User: Which surface of the target does this nanobody cover? The target is an Hpt domain-containing protein from the Bacteroidota/Chlorobiota group.

Target sequence: MSNPSSIPYRLPDTLPTDPVLADLLPLFTQQWLSDLHDAHSLFVTKSDPEALYRLGHTIKGSFAQFGFTHLAPLGKDIMECSKSGDWEGAQVLLKHLEDLLGELQKRL

Starting nanobody sequence: QVQLVESGGALVQPGGSLRLSCAASGFVVRIANLRWYRQAPGKEREWVAGMESDTGSTSYEDSVKGRFTISRDDARNTVYLQMNSLKPEDTAVYYCNVEFLREYWGQGTQVTVSS

Computed backbone of the complex, before any changes:
């Protein structure tokens, strides 16, 4: 069984300070929380590894572009889970990211 | 909760110009693939212009190339379509489309090019 304390991803100490990114951060957070919640449907059938791969790729790209470079590798880990068929590992990572975004939302 | 509201459609003479706007709420345009589509009466909806999220690369349907320009204003969370040298065949309802993990559509704005 996966141990949640072994997941290395944490919220950064410093949030994006670019005025445009800072103004959009609440919307970015809310949008991702909604999309991650809906993404759990992938884990009902476990039949669409390409969709899981695209989800991981989108996480990697969008978090990097928005200034969360330390969280972008979580998206890469999900892409690797897609390649290896590790649906349980991917789901644990998604739940962790969802928890981090929930905590971020409270700080905003 | 996602809303896309197009505006700027109007009646213009051939050769005129318009700028369409698509204001997004509940959605961040900076990280999305952005597109404009149009639908003329009695015809299928057709792709007009697009902007890729990762590179900002733009592309256009052949009949509008050189006349139309898609752009984005991240601070206003808005997508634009600048339309120059308008022709009667550009008459259509224009739709904003954004894609992240899912596609979202606006309600459309009417552009009419007529003498």
């Amino acid at each position: 069984m996966s141990n949640p304390s072994s997941i290395p991803y944490r919220l950064p100490d410093t949030l994006p300070t670019d005025p445009v990114l800072a103004d959009l951060l609440p919307l970015f957070t809310q949008q991702w929380l909604s999309d991650l919640h809906d993404a759990h449907s992938l884990f009902v059938t476990k039949s669409d590894p390409e969709a899981l791969y695209r989800l991981g790729h989108t996480i990697k790209g969008s978090f990097a572009q928005f200034g969360f470079t330390h969280l972008a590798p979580l998206g890469k880990d999900i892409m690797e889970c897609s390649k290896s068929g590790d649906w349980e590992g991917a789901q644990v990572l998604l739940k962790h990211l969802e928890d981090l975004l929930g905590e971020l939302q409270k700080r905003l | 909760q996602v809303q896309l509201v197009e505006s700027g459609g109007a009646l213009v003479q051939p050769g005129g110009s318009l700028r369409l706007s698509c204001a997004a709420s509940g959605f961040v345009v900076r990280i999305a693939n952005l597109r404009w589509y149009r639908q003329a009466p009695g015809k299928e909806r057709e792709w007009v212009a697009g902007m890729e999220s990762d590179t900002g690369s733009t592309s256009y349907e052949d009949s509008v190339k050189g006349r139309f320009t898609i752009s984005r204003d991240d601070a206003r969370n808005t997508v634009y379509l600048q339309m120059n040298s308008l022709k009667p065949e550009d008459t259509a309802v224009y739709y904003c489309n954004v894609e992240f993990l899912r596609e979202y559509w606006g309600q459309g704005t009417q552009v009419t090019v007529s003498s």

Advisor: It covers a helical face, running from a hydrophobic patch (target Leu21, Leu27 and Phe28) past Trp32 to the acidic Asp35 and Asp38, with Leu55, Thr58 and Ser62 alongside. The binder's CDR1 lies over the hydrophobic end, and its CDR3 over Trp32 and the aspartates. Numbering is sequential along each chain, not by an antibody scheme. Every structure and binding outcome here is computed, not measured.

User: What does V28L/L101Y/R102K do?

Advisor: This mutant is predicted to diminish binding. In the parent sequence, binder Val28 rests on target Leu27 and Phe28, Leu101 sits among Trp32, Asp35, Leu55 and Thr58, and Arg102 pairs with both aspartates. The mutant has no reliable placement. Larger residues at 28 and 101 may crowd the interface, but the three effects cannot be separated.

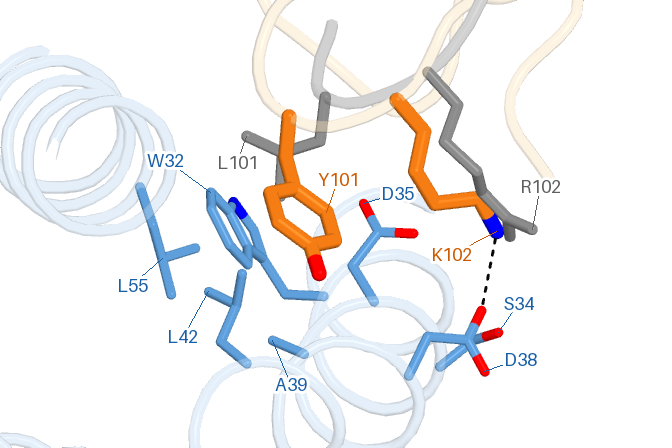
L101Y/R102K near target Trp32, Asp35, Asp38 and Leu55, with old side chains gray, new ones orange and target residues blue. The close-ups each come from a single predicted structure, whose polar contacts are dashed; some don't hold up in repeat predictions, and the text doesn't count them.

User: And G26L?

Advisor: By the model, it is less likely to bind. Gly26 in CDR1 only grazes target Leu27 and Gln31, and with leucine the binding position becomes uncertain. The loop may need glycine's small size or backbone freedom.

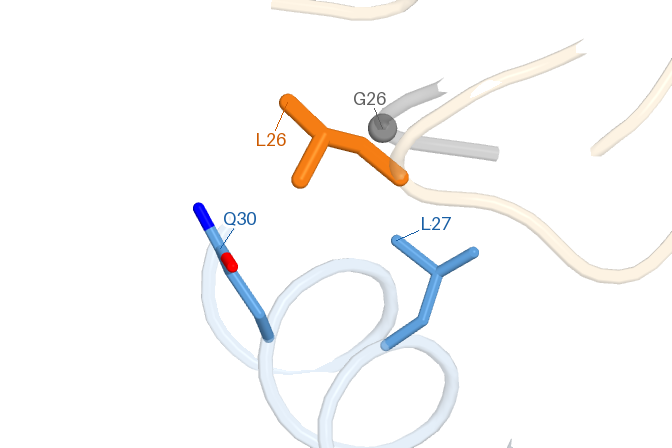
G26L laid onto the parent pose, near target Leu27 and Gln30.

User: How does G26A/R30S/F100Y fare?

Advisor: It is predicted to be damaging, and yields no dependable complex. Besides replacing the glycine, it shortens binder Arg30, which lies against target Leu21, and adds a hydroxyl to Phe100, which contacts target Trp32, Thr58 and Ser62. Any of these could be responsible.

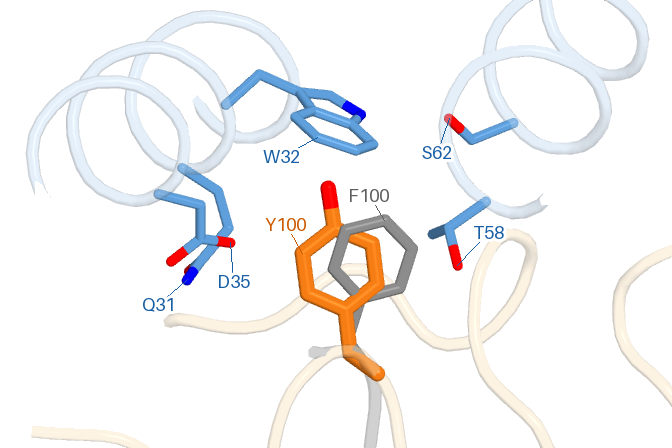
F100Y among target Gln31, Trp32, Thr58 and Ser62.

User: What about G26E/D54E/Y104E?

Advisor: The combination is predicted to diminish binding. All three sites are peripheral: binder Asp54 in CDR2 brushes target Gln65, and Tyr104 in CDR3 brushes Asp35. The mutant's placement is unresolved, so losing the glycine and bringing negative charge near Asp35 are only possible causes.

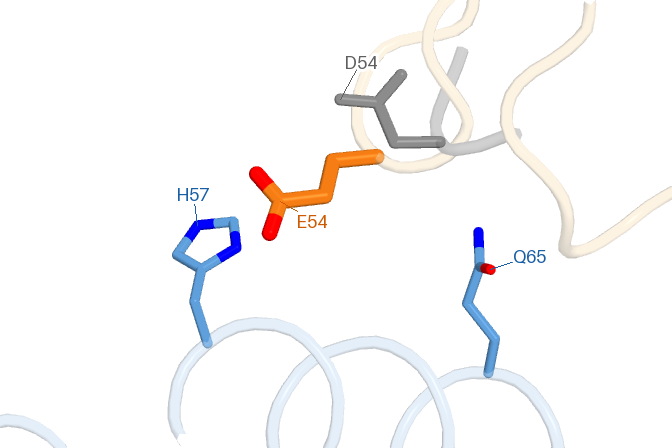
D54E near target His57 and Gln65.

User: Does D54Y change anything?

Advisor: It makes the nanobody less likely to bind, by the model, which no longer positions it reliably. The aspartate's faint contact with target Gln65 does little to explain this, though an aromatic ring may be too bulky here.

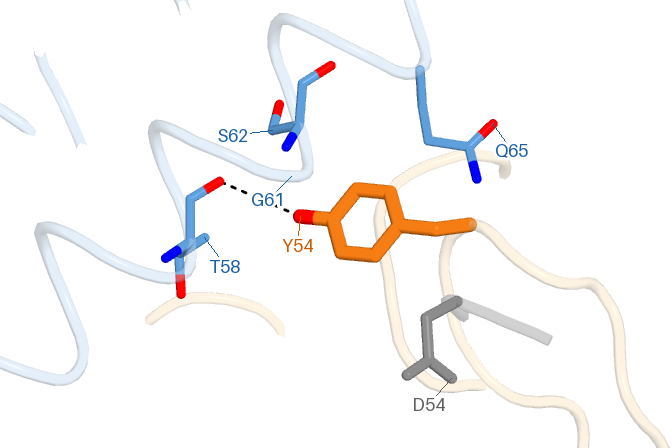
D54Y beside target Thr58, Gly61, Ser62 and Gln65.

User: And G26R/F27Y/R30M?

Advisor: This mutant is predicted to be damaging. It alters CDR1 at the glycine, at Phe27, which leans on target Gln31, and at Arg30, beside target Leu21. No trustworthy pose emerges, so neither tyrosine nor methionine can be judged apart from the glycine replacement.

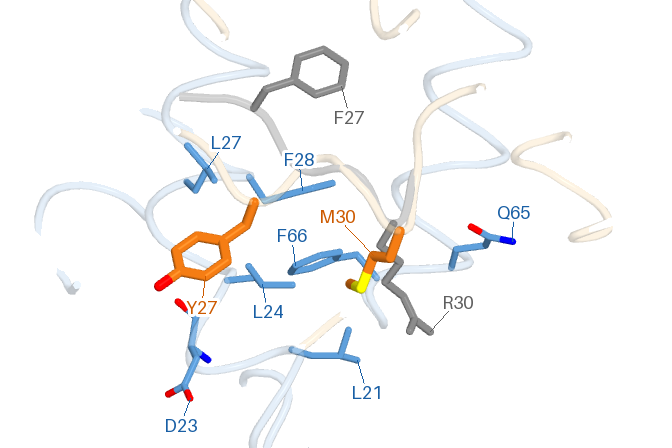
F27Y/R30M laid onto the parent pose, near target Leu21, Leu24, Leu27 and Phe28.

User: What happens with I31V?

Advisor: I31V is predicted to boost binding, and it joins the parent sequence. Valine at this CDR1 position meets target Phe28 and Ser62, just as isoleucine does. The contacts therefore don't explain the gain, although a branched hydrophobic side chain one carbon smaller may fit more comfortably.

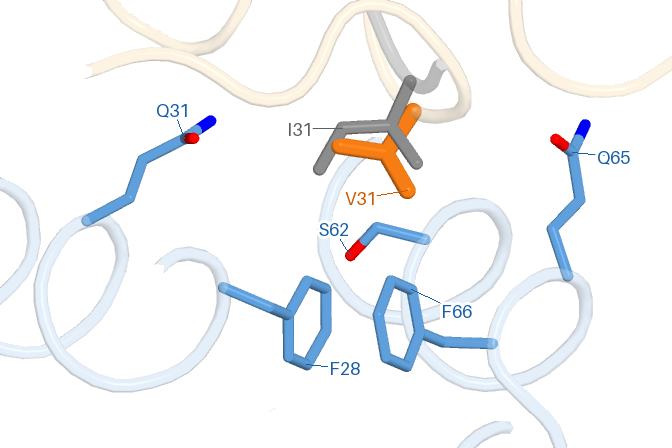
I31V among target Phe28, Ser62, Gln65 and Phe66.

User: And S53G?

Advisor: It is predicted to be tolerated, with about the same outcome, so the parent keeps serine. This CDR2 residue hydrogen-bonds to target Gln65 through its backbone. Glycine does likewise, suggesting that the side chain contributes little.

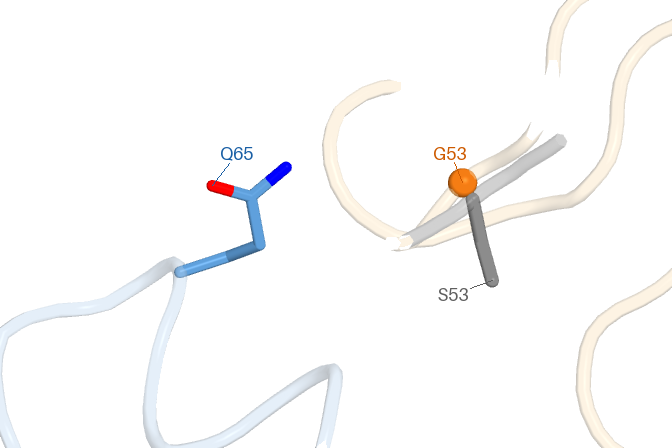
S53G next to target Gln65.

User: What does V28L do alone?

Advisor: By the model, this mutant is far less likely to bind. Binder Val28 nestles against target Leu27 and Phe28 while its backbone hydrogen-bonds to Gln31. With leucine, no convincing complex forms. Valine is compact and branches close to the backbone, so the longer leucine may push the loop away from both interactions.

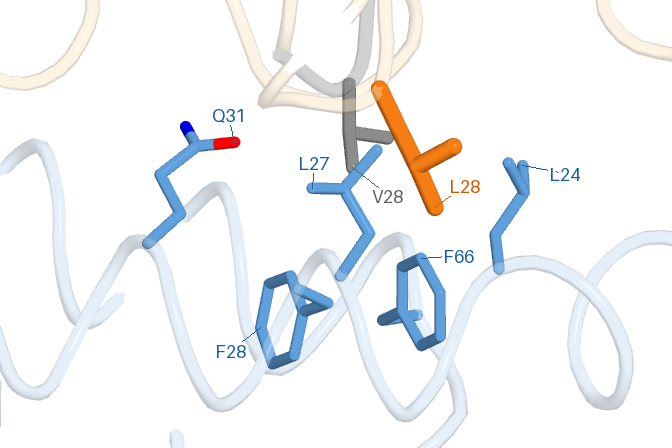
V28L laid onto the parent pose, among target Leu24, Leu27, Phe28 and Gln31.

User: How about R30L?

Advisor: R30L is predicted to be advantageous and is carried forward. Binder Arg30 lies against target Leu21 and hydrogen-bonds to the backbone of Gln65. Leucine instead contacts target Leu24 and Phe66, and bonds to Gln65 through its own backbone. Binder Val28 also reaches Leu24, while Asp54 loses a backbone hydrogen bond to Gln65. A nonpolar side chain plausibly suits this greasy patch better than a charged one.

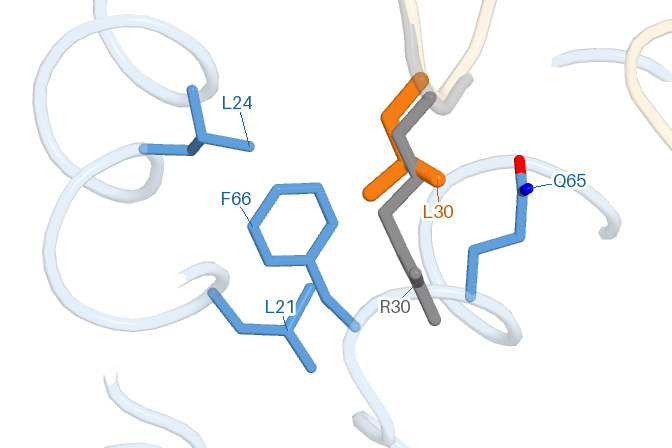
R30L among target Leu21, Leu24, Gln65 and Phe66.

User: What does D54E do by itself?

Advisor: Predicted binding is essentially unchanged. Binder Asp54 now just skims target His57, whereas the longer glutamate hydrogen-bonds to it and lies against both His57 and Gly61. These extra contacts bring no clear benefit, perhaps because they are exposed to water, and aspartate stays.

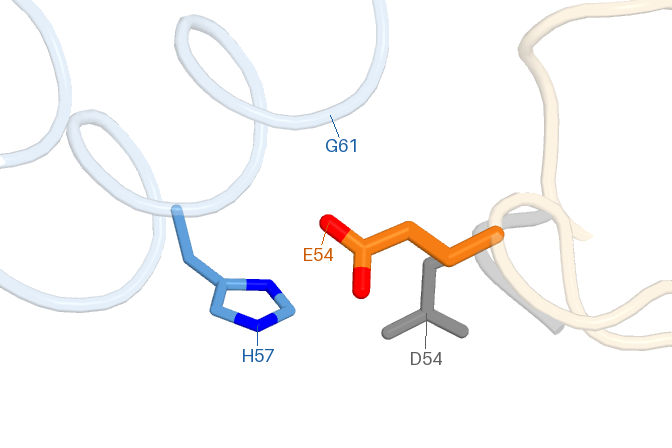
D54E beside target His57 and Gly61.

User: And Y104V?

Advisor: The mutation is predicted to be tolerated, without a gain, and is not kept. Tyrosine's marginal contact with target Asp35 disappears, and valine finds no lasting partner. Elsewhere, binder Phe27 settles against target Gln31 and Leu30 leaves Leu24. The ring at 104 seems dispensable.

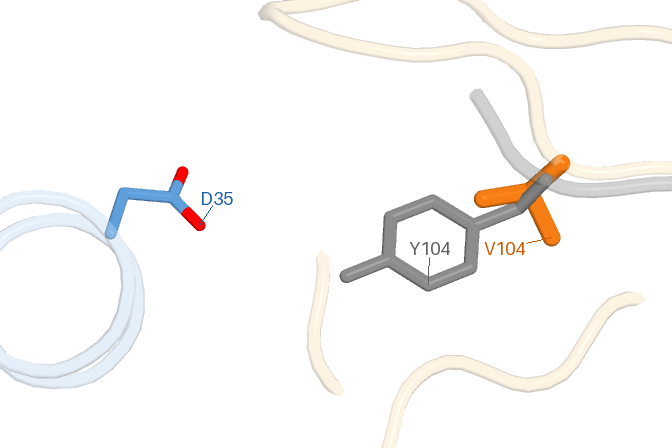
Y104V near target Asp35.

User: What is the outcome for G26Y/V28D/D54P?

Advisor: It is predicted to diminish binding sharply, leaving no credible pose. Aspartate puts a charge where binder Val28 meets target Leu24, Leu27 and Phe28, which is probably costly. However, tyrosine also replaces the CDR1 glycine and proline constrains CDR2, so the cause is not isolated.

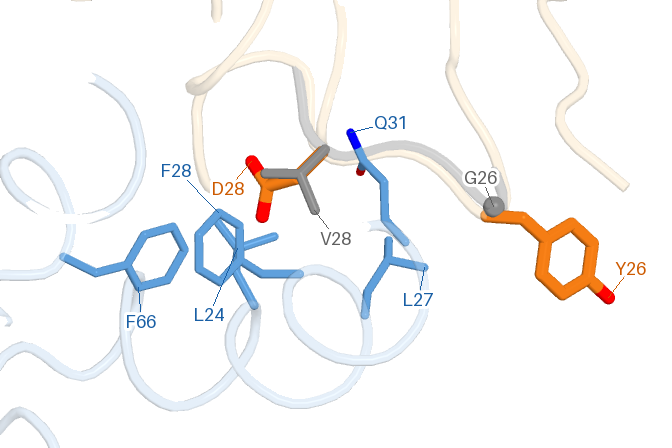
G26Y/V28D laid onto the parent pose, near target Leu24, Leu27, Phe28 and Gln31.

User: And G26F?

Advisor: This mutant is much less likely to bind, by the model. Glycine hardly reaches target Leu27, yet phenylalanine leaves the whole placement in doubt. As with leucine here, a nearby hydrophobic partner apparently cannot make up for added bulk or altered loop shape.

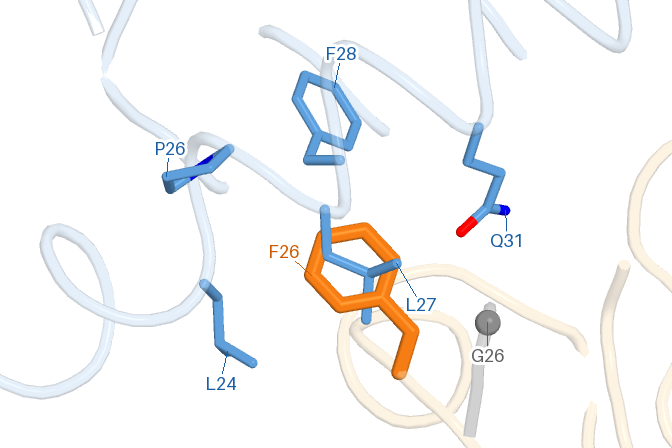
G26F laid onto the parent pose, near target Pro26, Leu27 and Gln31.

User: How does F27L/L101V/R102K fare?

Advisor: Together these mutations are predicted to boost binding, and all three enter the parent sequence. Binder residue 27 still only grazes target Leu27 and Gln31. Val101 keeps Trp32, Asp35 and Leu55 but gives up Thr58. Lys102 preserves the salt bridge to Asp38 and also rests against that residue. Meanwhile, binder Val31 gains target Gln65 and Leu30 loses Leu24. Smaller side chains may let the loops settle better, but no individual mutation can be credited.

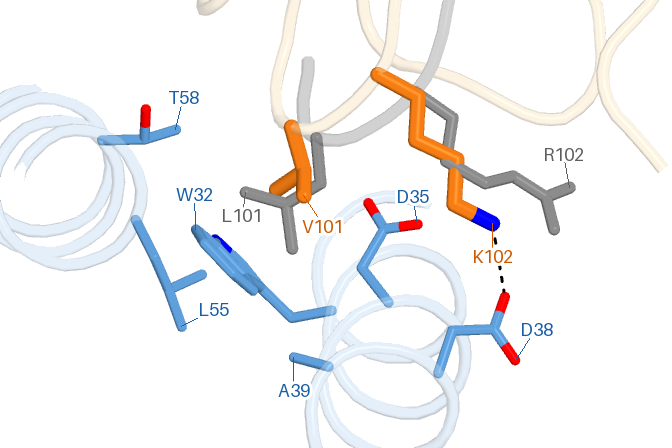
L101V/R102K among target Trp32, Asp35, Asp38, Leu55 and Thr58.

User: What about D54E in this background?

Advisor: Again it is predicted to be tolerated, with no real change. Binder Asp54 has no persistent partner here, while glutamate reaches target His57. That contact still seems to add little, so the parent is unchanged.

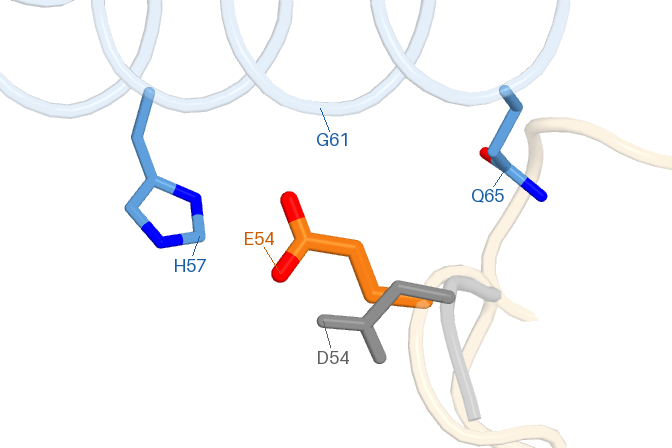
D54E near target His57, Gly61 and Gln65.

User: And G26L/V101P/K102T?

Advisor: The mutant is predicted to be severely damaging, with no reliable docked position. Threonine cannot form binder Lys102's salt bridge to target Asp38, and proline may distort CDR3 where Val101 meets Trp32, Asp35 and Leu55. G26L is unfavorable even alone, so the CDR3 mutations' share is unknown.

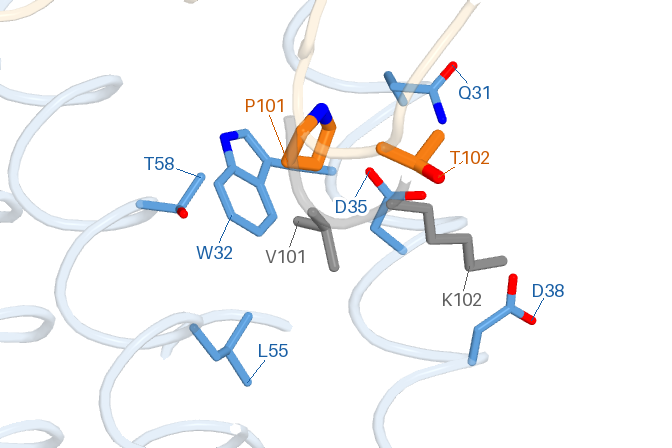
V101P/K102T near target Trp32, Asp35, Asp38 and Leu55.

User: Which design is best overall?

Advisor: The one carrying F27L/R30L/I31V/L101V/R102K. By the model, it is far more likely to bind than the starting nanobody, and its interface is confidently predicted.

Final sequence: QVQLVESGGALVQPGGSLRLSCAASGLVVLVANLRWYRQAPGKEREWVAGMESDTGSTSYEDSVKGRFTISRDDARNTVYLQMNSLKPEDTAVYYCNVEFVKEYWGQGTQVTVSS

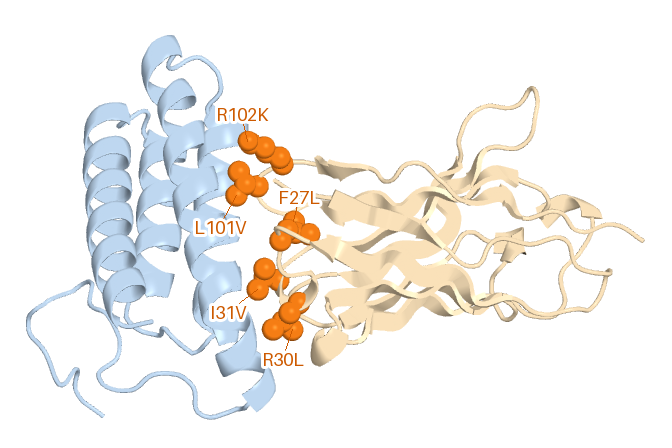
The whole final complex, with the target pale blue, the binder pale orange and side chains that differ from the start as orange spheres.

User: So what does this target want from a binder?

Advisor: The predictions favor compact hydrophobic side chains in CDR1. Binder Val28 fits against target Leu24, Leu27 and Phe28, and Val31 against Phe28, Ser62, Gln65 and Phe66. Leucine is preferred to arginine at 30, though its side-chain contacts vary between models. Backbone hydrogen bonds link binder Val28 to target Gln31, and binder Leu30 and Ser53 to Gln65.

In CDR3, the favored design has an aromatic Phe100 against target Gln31, Trp32, Thr58 and Ser62, a small hydrophobic Val101 against Trp32, Asp35 and Leu55, and a positive Lys102 paired with Asp38. The evidence for these choices is less direct, since these positions change only in combinations.

The predictions argue against replacing binder Gly26, as every mutant that does so fares worse, and against leucine at 28 or tyrosine at 54. Glycine at 53, glutamate at 54 and valine at 104 are tolerated but offer no predicted gain.